The target is a bifunctional nuclease family protein from Propionibacteriaceae. Its binding site spans several strands and the helices and loops near its C-terminus, mixing hydrophobic patches with many acidic side chains.

Target sequence: MPKLDVIGVVMDWAGRVPTLILREQEGSRQLTIWVGHAEARAVLTAMEGQVPVRPLTHDLMADLLTQLGHTSLEGRITEVRDGVFNGELIVDGHVITARPSDLAALAVRAGLTLTCTEEVLDEAGITEEEAVPEDDVEKFREFLDNVNADDFEA

The starting design, a 64-residue minibinder: GFSEEDLKEVKEASPFAIKIAILLIKSGASDEEFDRKFDINFNYGPESVRKKFKKVVKKKFKKQ

Co-folded model of the target and the binder:
Amino acid sequence: MPKLDVIGVVMDWAGRVPTLILREQEGSRQLTIWVGHAEARAVLTAMEGQVPVRPLTHDLMADLLTQLGHTSLEGRITEVRDGVFNGELIVDGHVITARPSDLAALAVRAGLTLTCTEEVLDEAGITEEEAVPEDDVEKFREFLDNVNADDFEA
Amino acid sequence: GFSEEDLKEVKEASPFAIKIAILLIKSGASDEEFDRKFDINFNYGPESVRKKFKKVVKKKFKKQ
């Protein structure tokens, strides 16, 4: 099962659709998963090293697992169905249903190993071998701005 | 053609949606793969707007 890195969160159009980005450690495929705003903030806070004034749920989960003396901790993204990604948290062989956003937060906070099935990457994965130049995005934006009702510039 | 309201919404596509579309084109995605993966990896606005955005992308790149 391919191992994934938590790359970050992109706040989409007007900050309304936060999207979690996960990427193969040994490959160029990535998953882009929309998440809730609270979930996005938790991942961003973890990645930027910010220490919240009060414990977040993921901080409590990480502390609980440490206090219970777990010997292995793994997260798996196991399926995508109707645009929804499903996952599992695996703690010392116990399998617990978990959202990918929660697995990502724990990967950053507690060092959870995050993996994905080949089936999910085949169904939903997007290949990015090289970053899309900002210029290409800007040129496409300019094209969109000039589209009219019956004309896409033949 | 598009209605003026639909066209306005297509023009409000995010930089992220544009990036996803460009990546799918560069990877050589078939029309089916493009439609499926775009919807999985990006979901904003009504379904009709997404369909029209995808049509605009395909027209620009003159896919197959």

Every structure and outcome here comes from computational prediction, with no laboratory measurement behind it.

Initially, the binder's second helix sets F16 against the target's strands, I18 and I22 against the helix bearing target F140, and L23 against the loop around target I126. Each variant edits the incumbent, the best binder design so far.

## Variant 1: Positions 10, 41, 56

V10→I/N41→L/V56→M gives a poorer predicted binder. Leucine cannot keep N41's hydrogen bond to target T32, and binder R36 loses its salt bridge to target E123. The other edits change few contacts, so these polar losses are plausible causes.

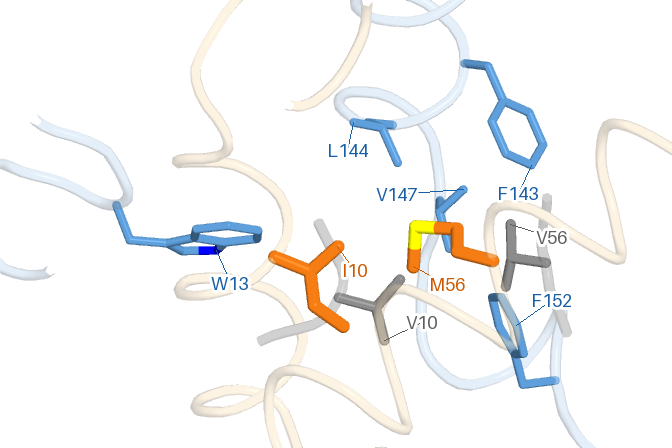
V56→M and V10→I near target W13, F143 and F152, with old side chains gray, new ones orange and target residues blue. Dashes in these pictures mark polar contacts in a single prediction; only those that persist from model to model count as bonds in the text.

## Variant 2: Positions 18, 23, 56

With I18→Y/L23→H/V56→S, the design is a far poorer predicted binder and cannot be reliably placed on the target. The original aliphatic side chains lay against target F140, I126 and F143, respectively, and more polar replacements probably suit those greasy surfaces badly.

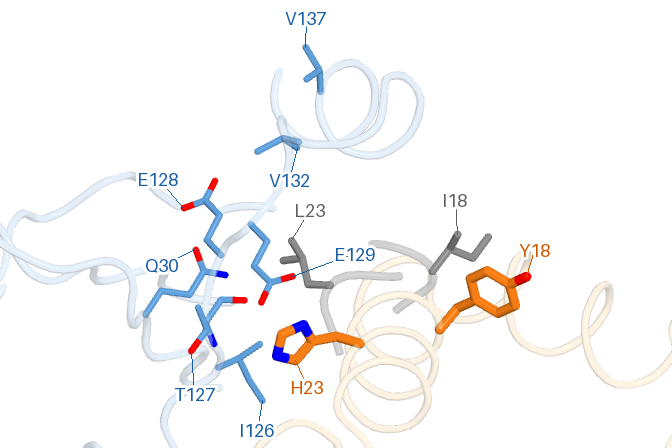
L23→H and I18→Y beside target I126, E128, V132 and V137.

## Variant 3: Positions 11, 14, 40

K11→N/S14→Q/I40→G makes a much poorer predicted binder, with no dependable binding geometry. In the incumbent, K11 hydrogen-bonds to the backbone of target D145 and V147, S14 bonds to target D12, and I40 touches target F85. Disturbing any of these could matter.

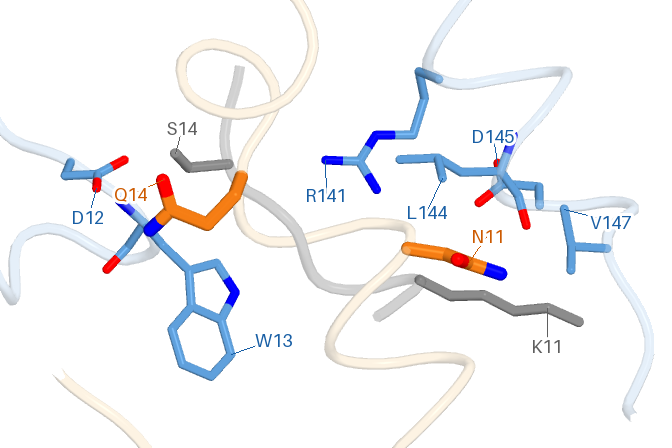
K11→N and S14→Q, laid onto the earlier design's pose, near target D12, D145 and V147.

## Variant 4: Positions 16, 18, 23

F16→S/I18→M/L23→V yields a far poorer predicted binder whose placement is uncertain. Serine is too small and polar to cover target V10, T19 and I21 as F16 did, a likely cost, though the other edits also alter interface residues.

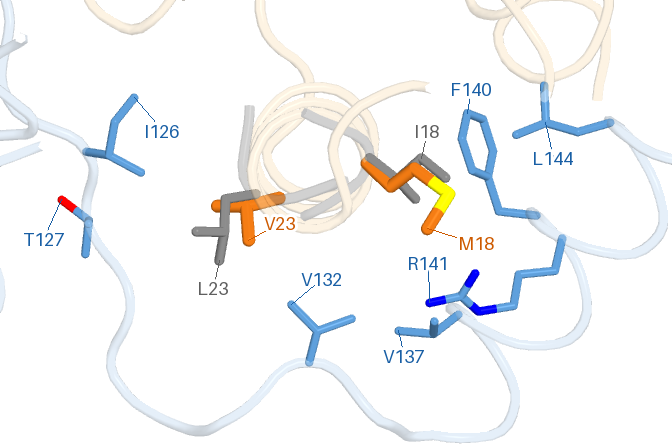
I18→M and L23→V with target I126, V132, V137 and F140.

## Variant 5: Positions 13, 14, 36

After A13→R/S14→G/R36→I, the design is a much poorer predicted binder. No trustworthy complex emerges, but glycine lacks the hydroxyl S14 offered target D12, and isoleucine cannot reproduce R36's salt bridge to target E123.

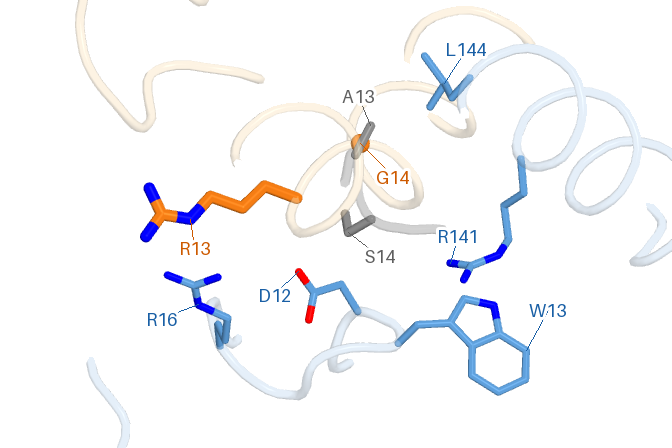
A13→R and S14→G near target D12, W13 and R141.

## Variant 6: Positions 15, 26, 45

P15→D/K26→R/G45→L gives a far better predicted binder, which becomes the incumbent. Where proline only grazed the target, D15 rests on target V137 and forms a salt bridge with target R141. L45 adds hydrophobic contact with target W13, which glycine lacked. Together these gains may outweigh losing K26's salt bridge to target D136.

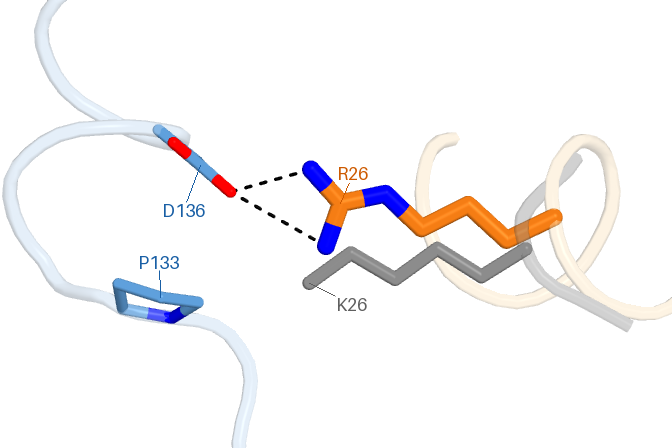
K26→R beside target P133 and D136.

## Variant 7: Positions 13, 43, 47

A13→V/N43→S/E47→D is about as good a predicted binder, and the incumbent stays. V13 keeps the backbone hydrogen bond to target R141. S43 trades contacts with target D82 and G83 for a hydrogen bond to target W34, perhaps an even exchange. Neither acid at 47 engages the target consistently.

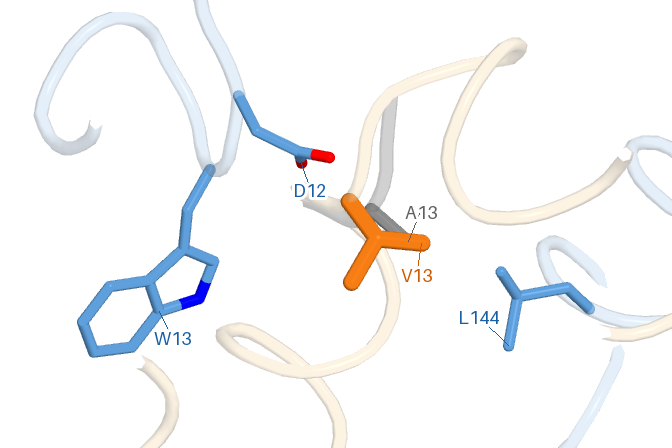
A13→V near target D12, W13 and L144.

## Variant 8: Positions 12, 18, 53

E12→T/I18→Q/F53→Y produces a far poorer predicted binder. T12 loses the salt bridge to target R16, Q18 leaves target V137 and R141, and Y53 only brushes target F140. Backbone hydrogen bonds to target R141 also vanish, suggesting that this whole region loosens.

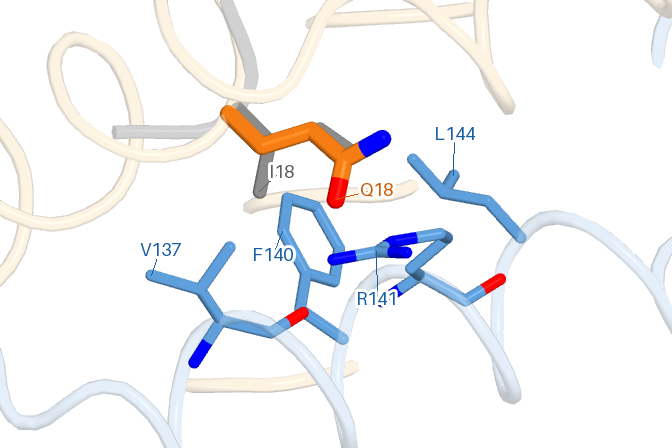
I18→Q among target V137, F140, R141 and L144.

## Variant 9: Positions 16, 57, 61

The F16→W/V57→L/F61→N variant is a poorer predicted binder. L57 still meets target F140, but polar N61 gives up that contact. The bulkier W16 loses target T19, so a larger ring may not fit the strands as well.

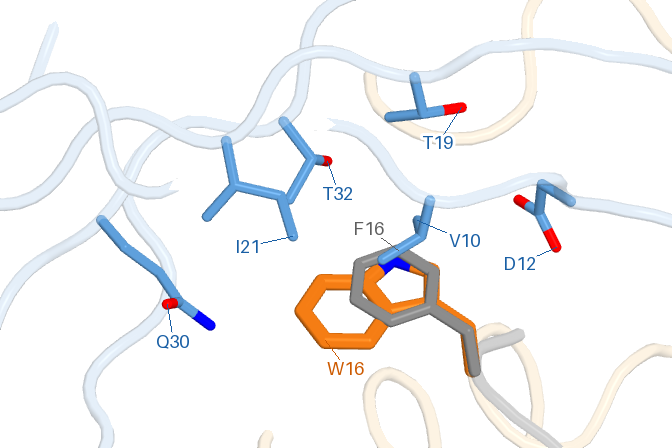
F16→W against target V10, T19, I21 and T32.

## Variant 10: Positions 2, 26, 53

F2→W/R26→H/F53→Q leaves a much poorer predicted binder. W2 retains contact with target A149 and F152, and R26 had little contact to lose. Suspicion therefore falls on Q53, which abandons the aromatic packing against target F140.

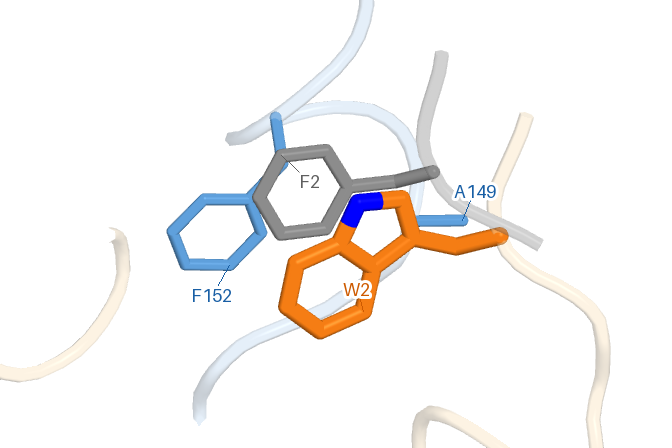
F2→W beside target A149 and F152.

## Variant 11: Positions 19, 48, 52

With K19→E/S48→Q/K52→M, the design is a better predicted binder, and all three edits carry forward. K19 formed a salt bridge with target E128 but also sat near the positive target R23. Glutamate sacrifices the bridge and may relieve that repulsion. M52 lightly touches target A149 and F152, while position 48 stays off the interface.

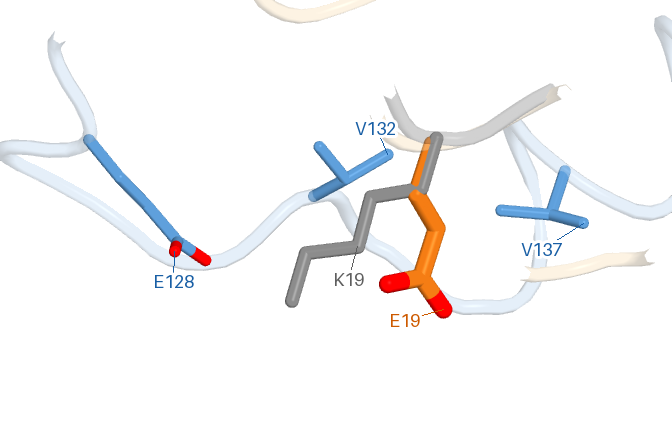
K19→E near target E128, V132 and V137.

## Variant 12: Positions 9, 12, 56

E9→Y/E12→L/V56→D makes a far poorer predicted binder. Both glutamates had salt bridges to target R16, which neutral replacements cannot form. D56 shifts from target F143 and F152 to L144 and V147, hydrophobic neighbors that probably accommodate its charge poorly.

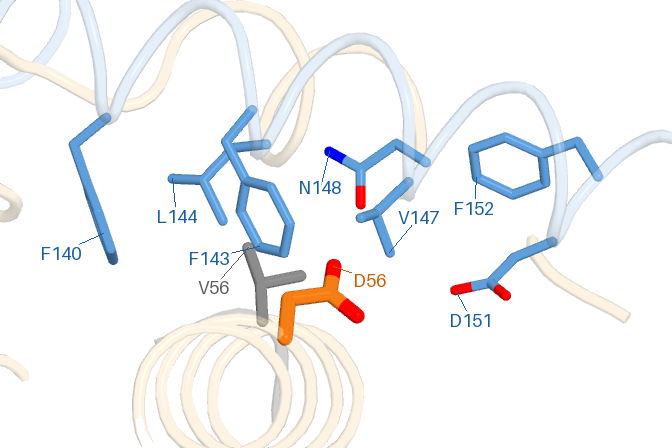
V56→D among target F143, L144, V147 and F152.

## Variant 13: Positions 15, 22, 23

D15→P/I22→M/L23→Q results in a poorer predicted binder. Restoring proline removes the salt bridge to target R141, and Q23 loses target E128 and V132. M22 keeps isoleucine's partners, making the other edits likelier causes.

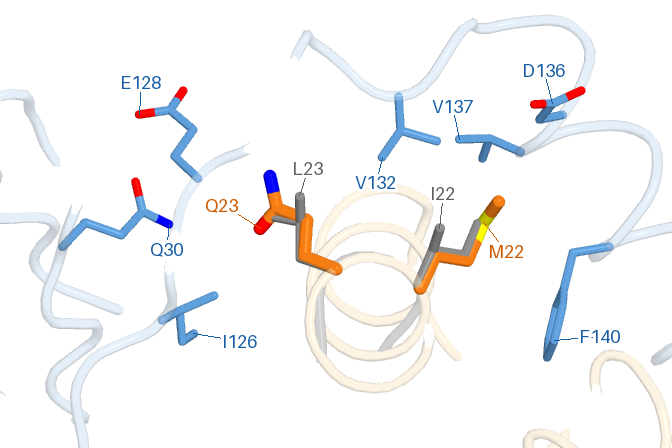
L23→Q and I22→M with target I126, E128, V132 and D136.

## Variant 14: Positions 19, 36, 42

After E19→R/R36→A/F42→K, the design is a poorer predicted binder. R19 regains the salt bridge to target E128, but may revive repulsion from target R23. Meanwhile, A36 loses the bonds to target E123, and K42 gives up phenylalanine's contact with target W13.

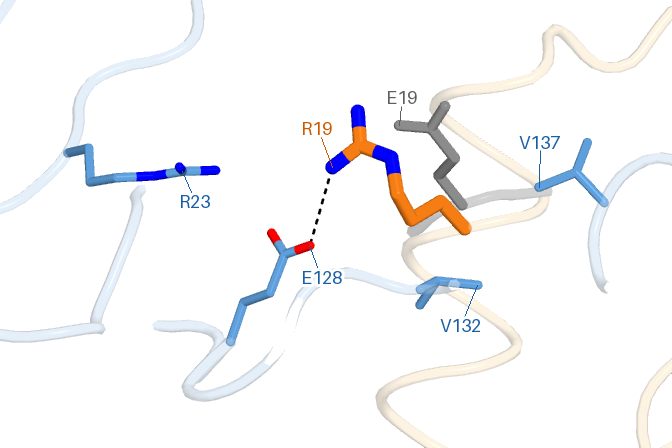
E19→R near target R23, E128 and V132.

## Variant 15: Positions 7, 13, 17

L7→E/A13→F/A17→T is a much poorer predicted binder. E7 gains hydrogen bonds to the target backbone, F13 keeps alanine's contacts, and T17 bonds to target D12. Binder positions 17 and 42 lose target W13, and R36 loses its salt bridge, but the contacts do not fully explain so large a drop.

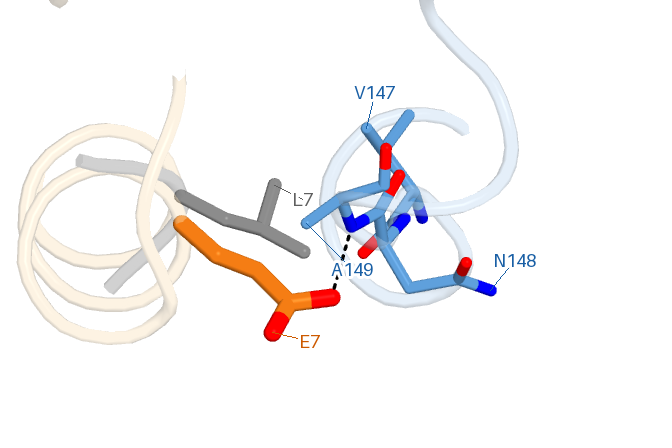
L7→E beside target V147, N148 and A149.

## Variant 16: Positions 16, 17, 40

F16→L/A17→H/I40→F yields a far poorer predicted binder. F40 reaches target V80, G83 and F85 but leaves E123. H17 now touches target D12, which L16 loses, and binder Y44 comes off target W13. Added bulk may be displacing useful packing.

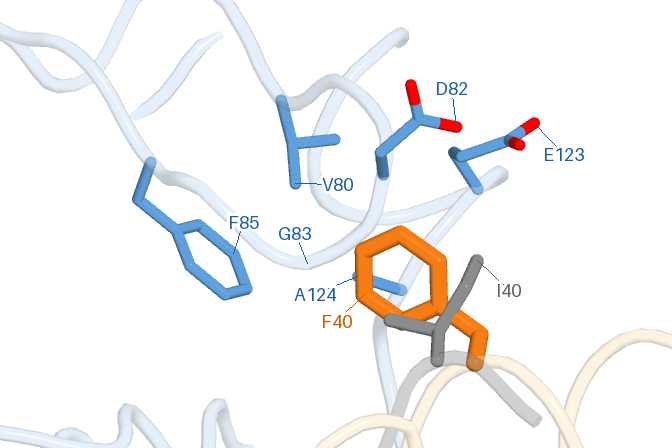
I40→F among target V80, F85, E123 and A124.

## Variant 17: Positions 23, 44, 52

L23→D/Y44→L/M52→V gives a much poorer predicted binder. D23 loses target V132 and puts a negative charge by an acidic loop, probably a poor match. L44 forfeits tyrosine's hydrogen bond to target D12 and its packing with target W13 and V17. V52 loses only glancing contacts.

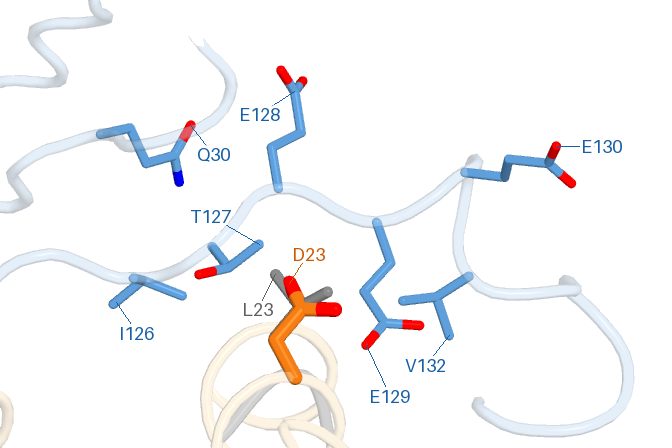
L23→D near target I126, E128, E130 and V132.

## Variant 18: Positions 2, 13, 14

With F2→R/A13→Q/S14→Y, the design is a far poorer predicted binder and has no reliable placement. F2 had covered target F152, while small A13 and S14 nestled against target W13 and D12. Larger side chains may crowd that binder loop.

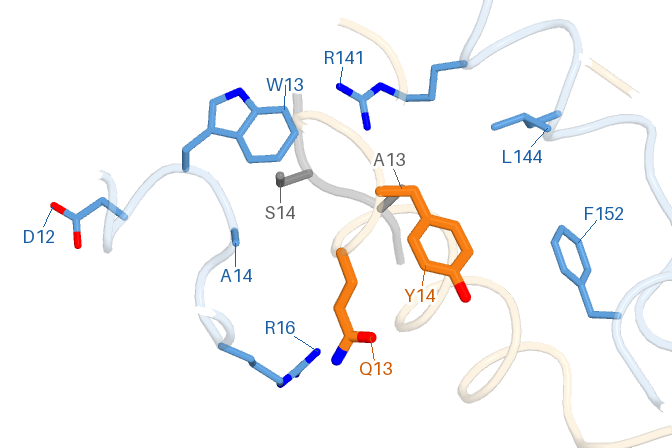
A13→Q and S14→Y near target D12, W13 and R141.

## Variant 19: Positions 22, 40, 42

I22→M/I40→Q/F42→M makes a poorer predicted binder. M22 adds contact with target F140, and Q40 hydrogen-bonds to target E123. These gains apparently fail to offset the losses, including F42's packing against target W13 and binder E12's salt bridge to target R16.

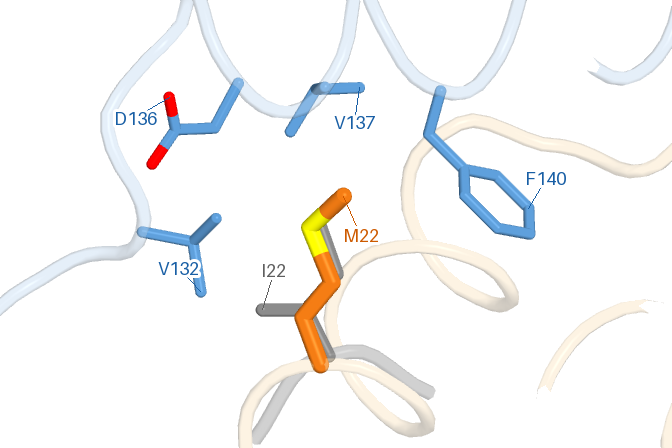
I22→M with target V132, D136, V137 and F140.

## The resulting design

The overall best is variant 11, a far better predicted binder than the start, with a confidently modelled interface. It carries P15→D/K26→R/G45→L and K19→E/S48→Q/K52→M.

Final sequence: GFSEEDLKEVKEASDFAIEIAILLIRSGASDEEFDRKFDINFNYLPEQVRKMFKKVVKKKFKKQ

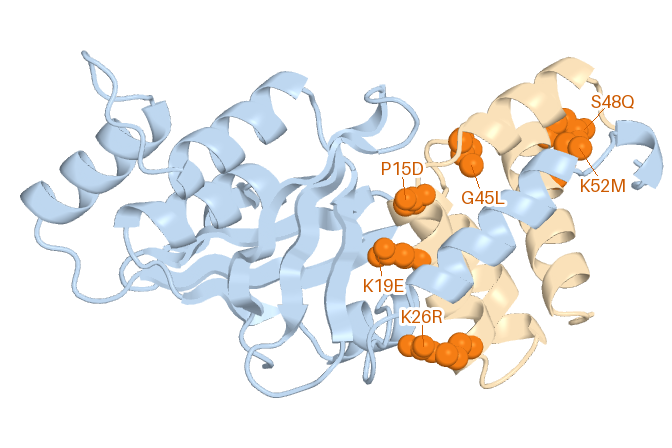
The whole final complex, with the target pale blue, the binder pale orange and side chains that differ from the start as orange spheres.

## What this target wants

Because edits came in groups, preferences at single positions are inferences. The predictions favor a hydrophobic face on the binder's second helix: F16 on the target's strands, I18 and I22 around target V137, and L23 by target I126 and V132. They also favor nonpolar binder residues F2, F53, V56 and F61 over target F140, F143 and F152, and binder F42, Y44 and L45 around target W13, with small side chains nearby at binder positions 13, 14 and 17.

Around this packing, the predictions favor locally matched polar groups. Binder D15 pairs with target R141, binder E9 and E12 with target R16, and binder R36 with target E123. Binder S14 and Y44 hydrogen-bond to target D12, binder N41 to target T32, and binder K11 to the target backbone. Although the site is acidic overall, glutamate appears preferable to a positive residue at binder position 19.

The changes to avoid, as modelled, are polar replacements at hydrophobic contacts, bulky residues at binder positions 13, 14 and 17, and removal of the acids facing target R16 and R141.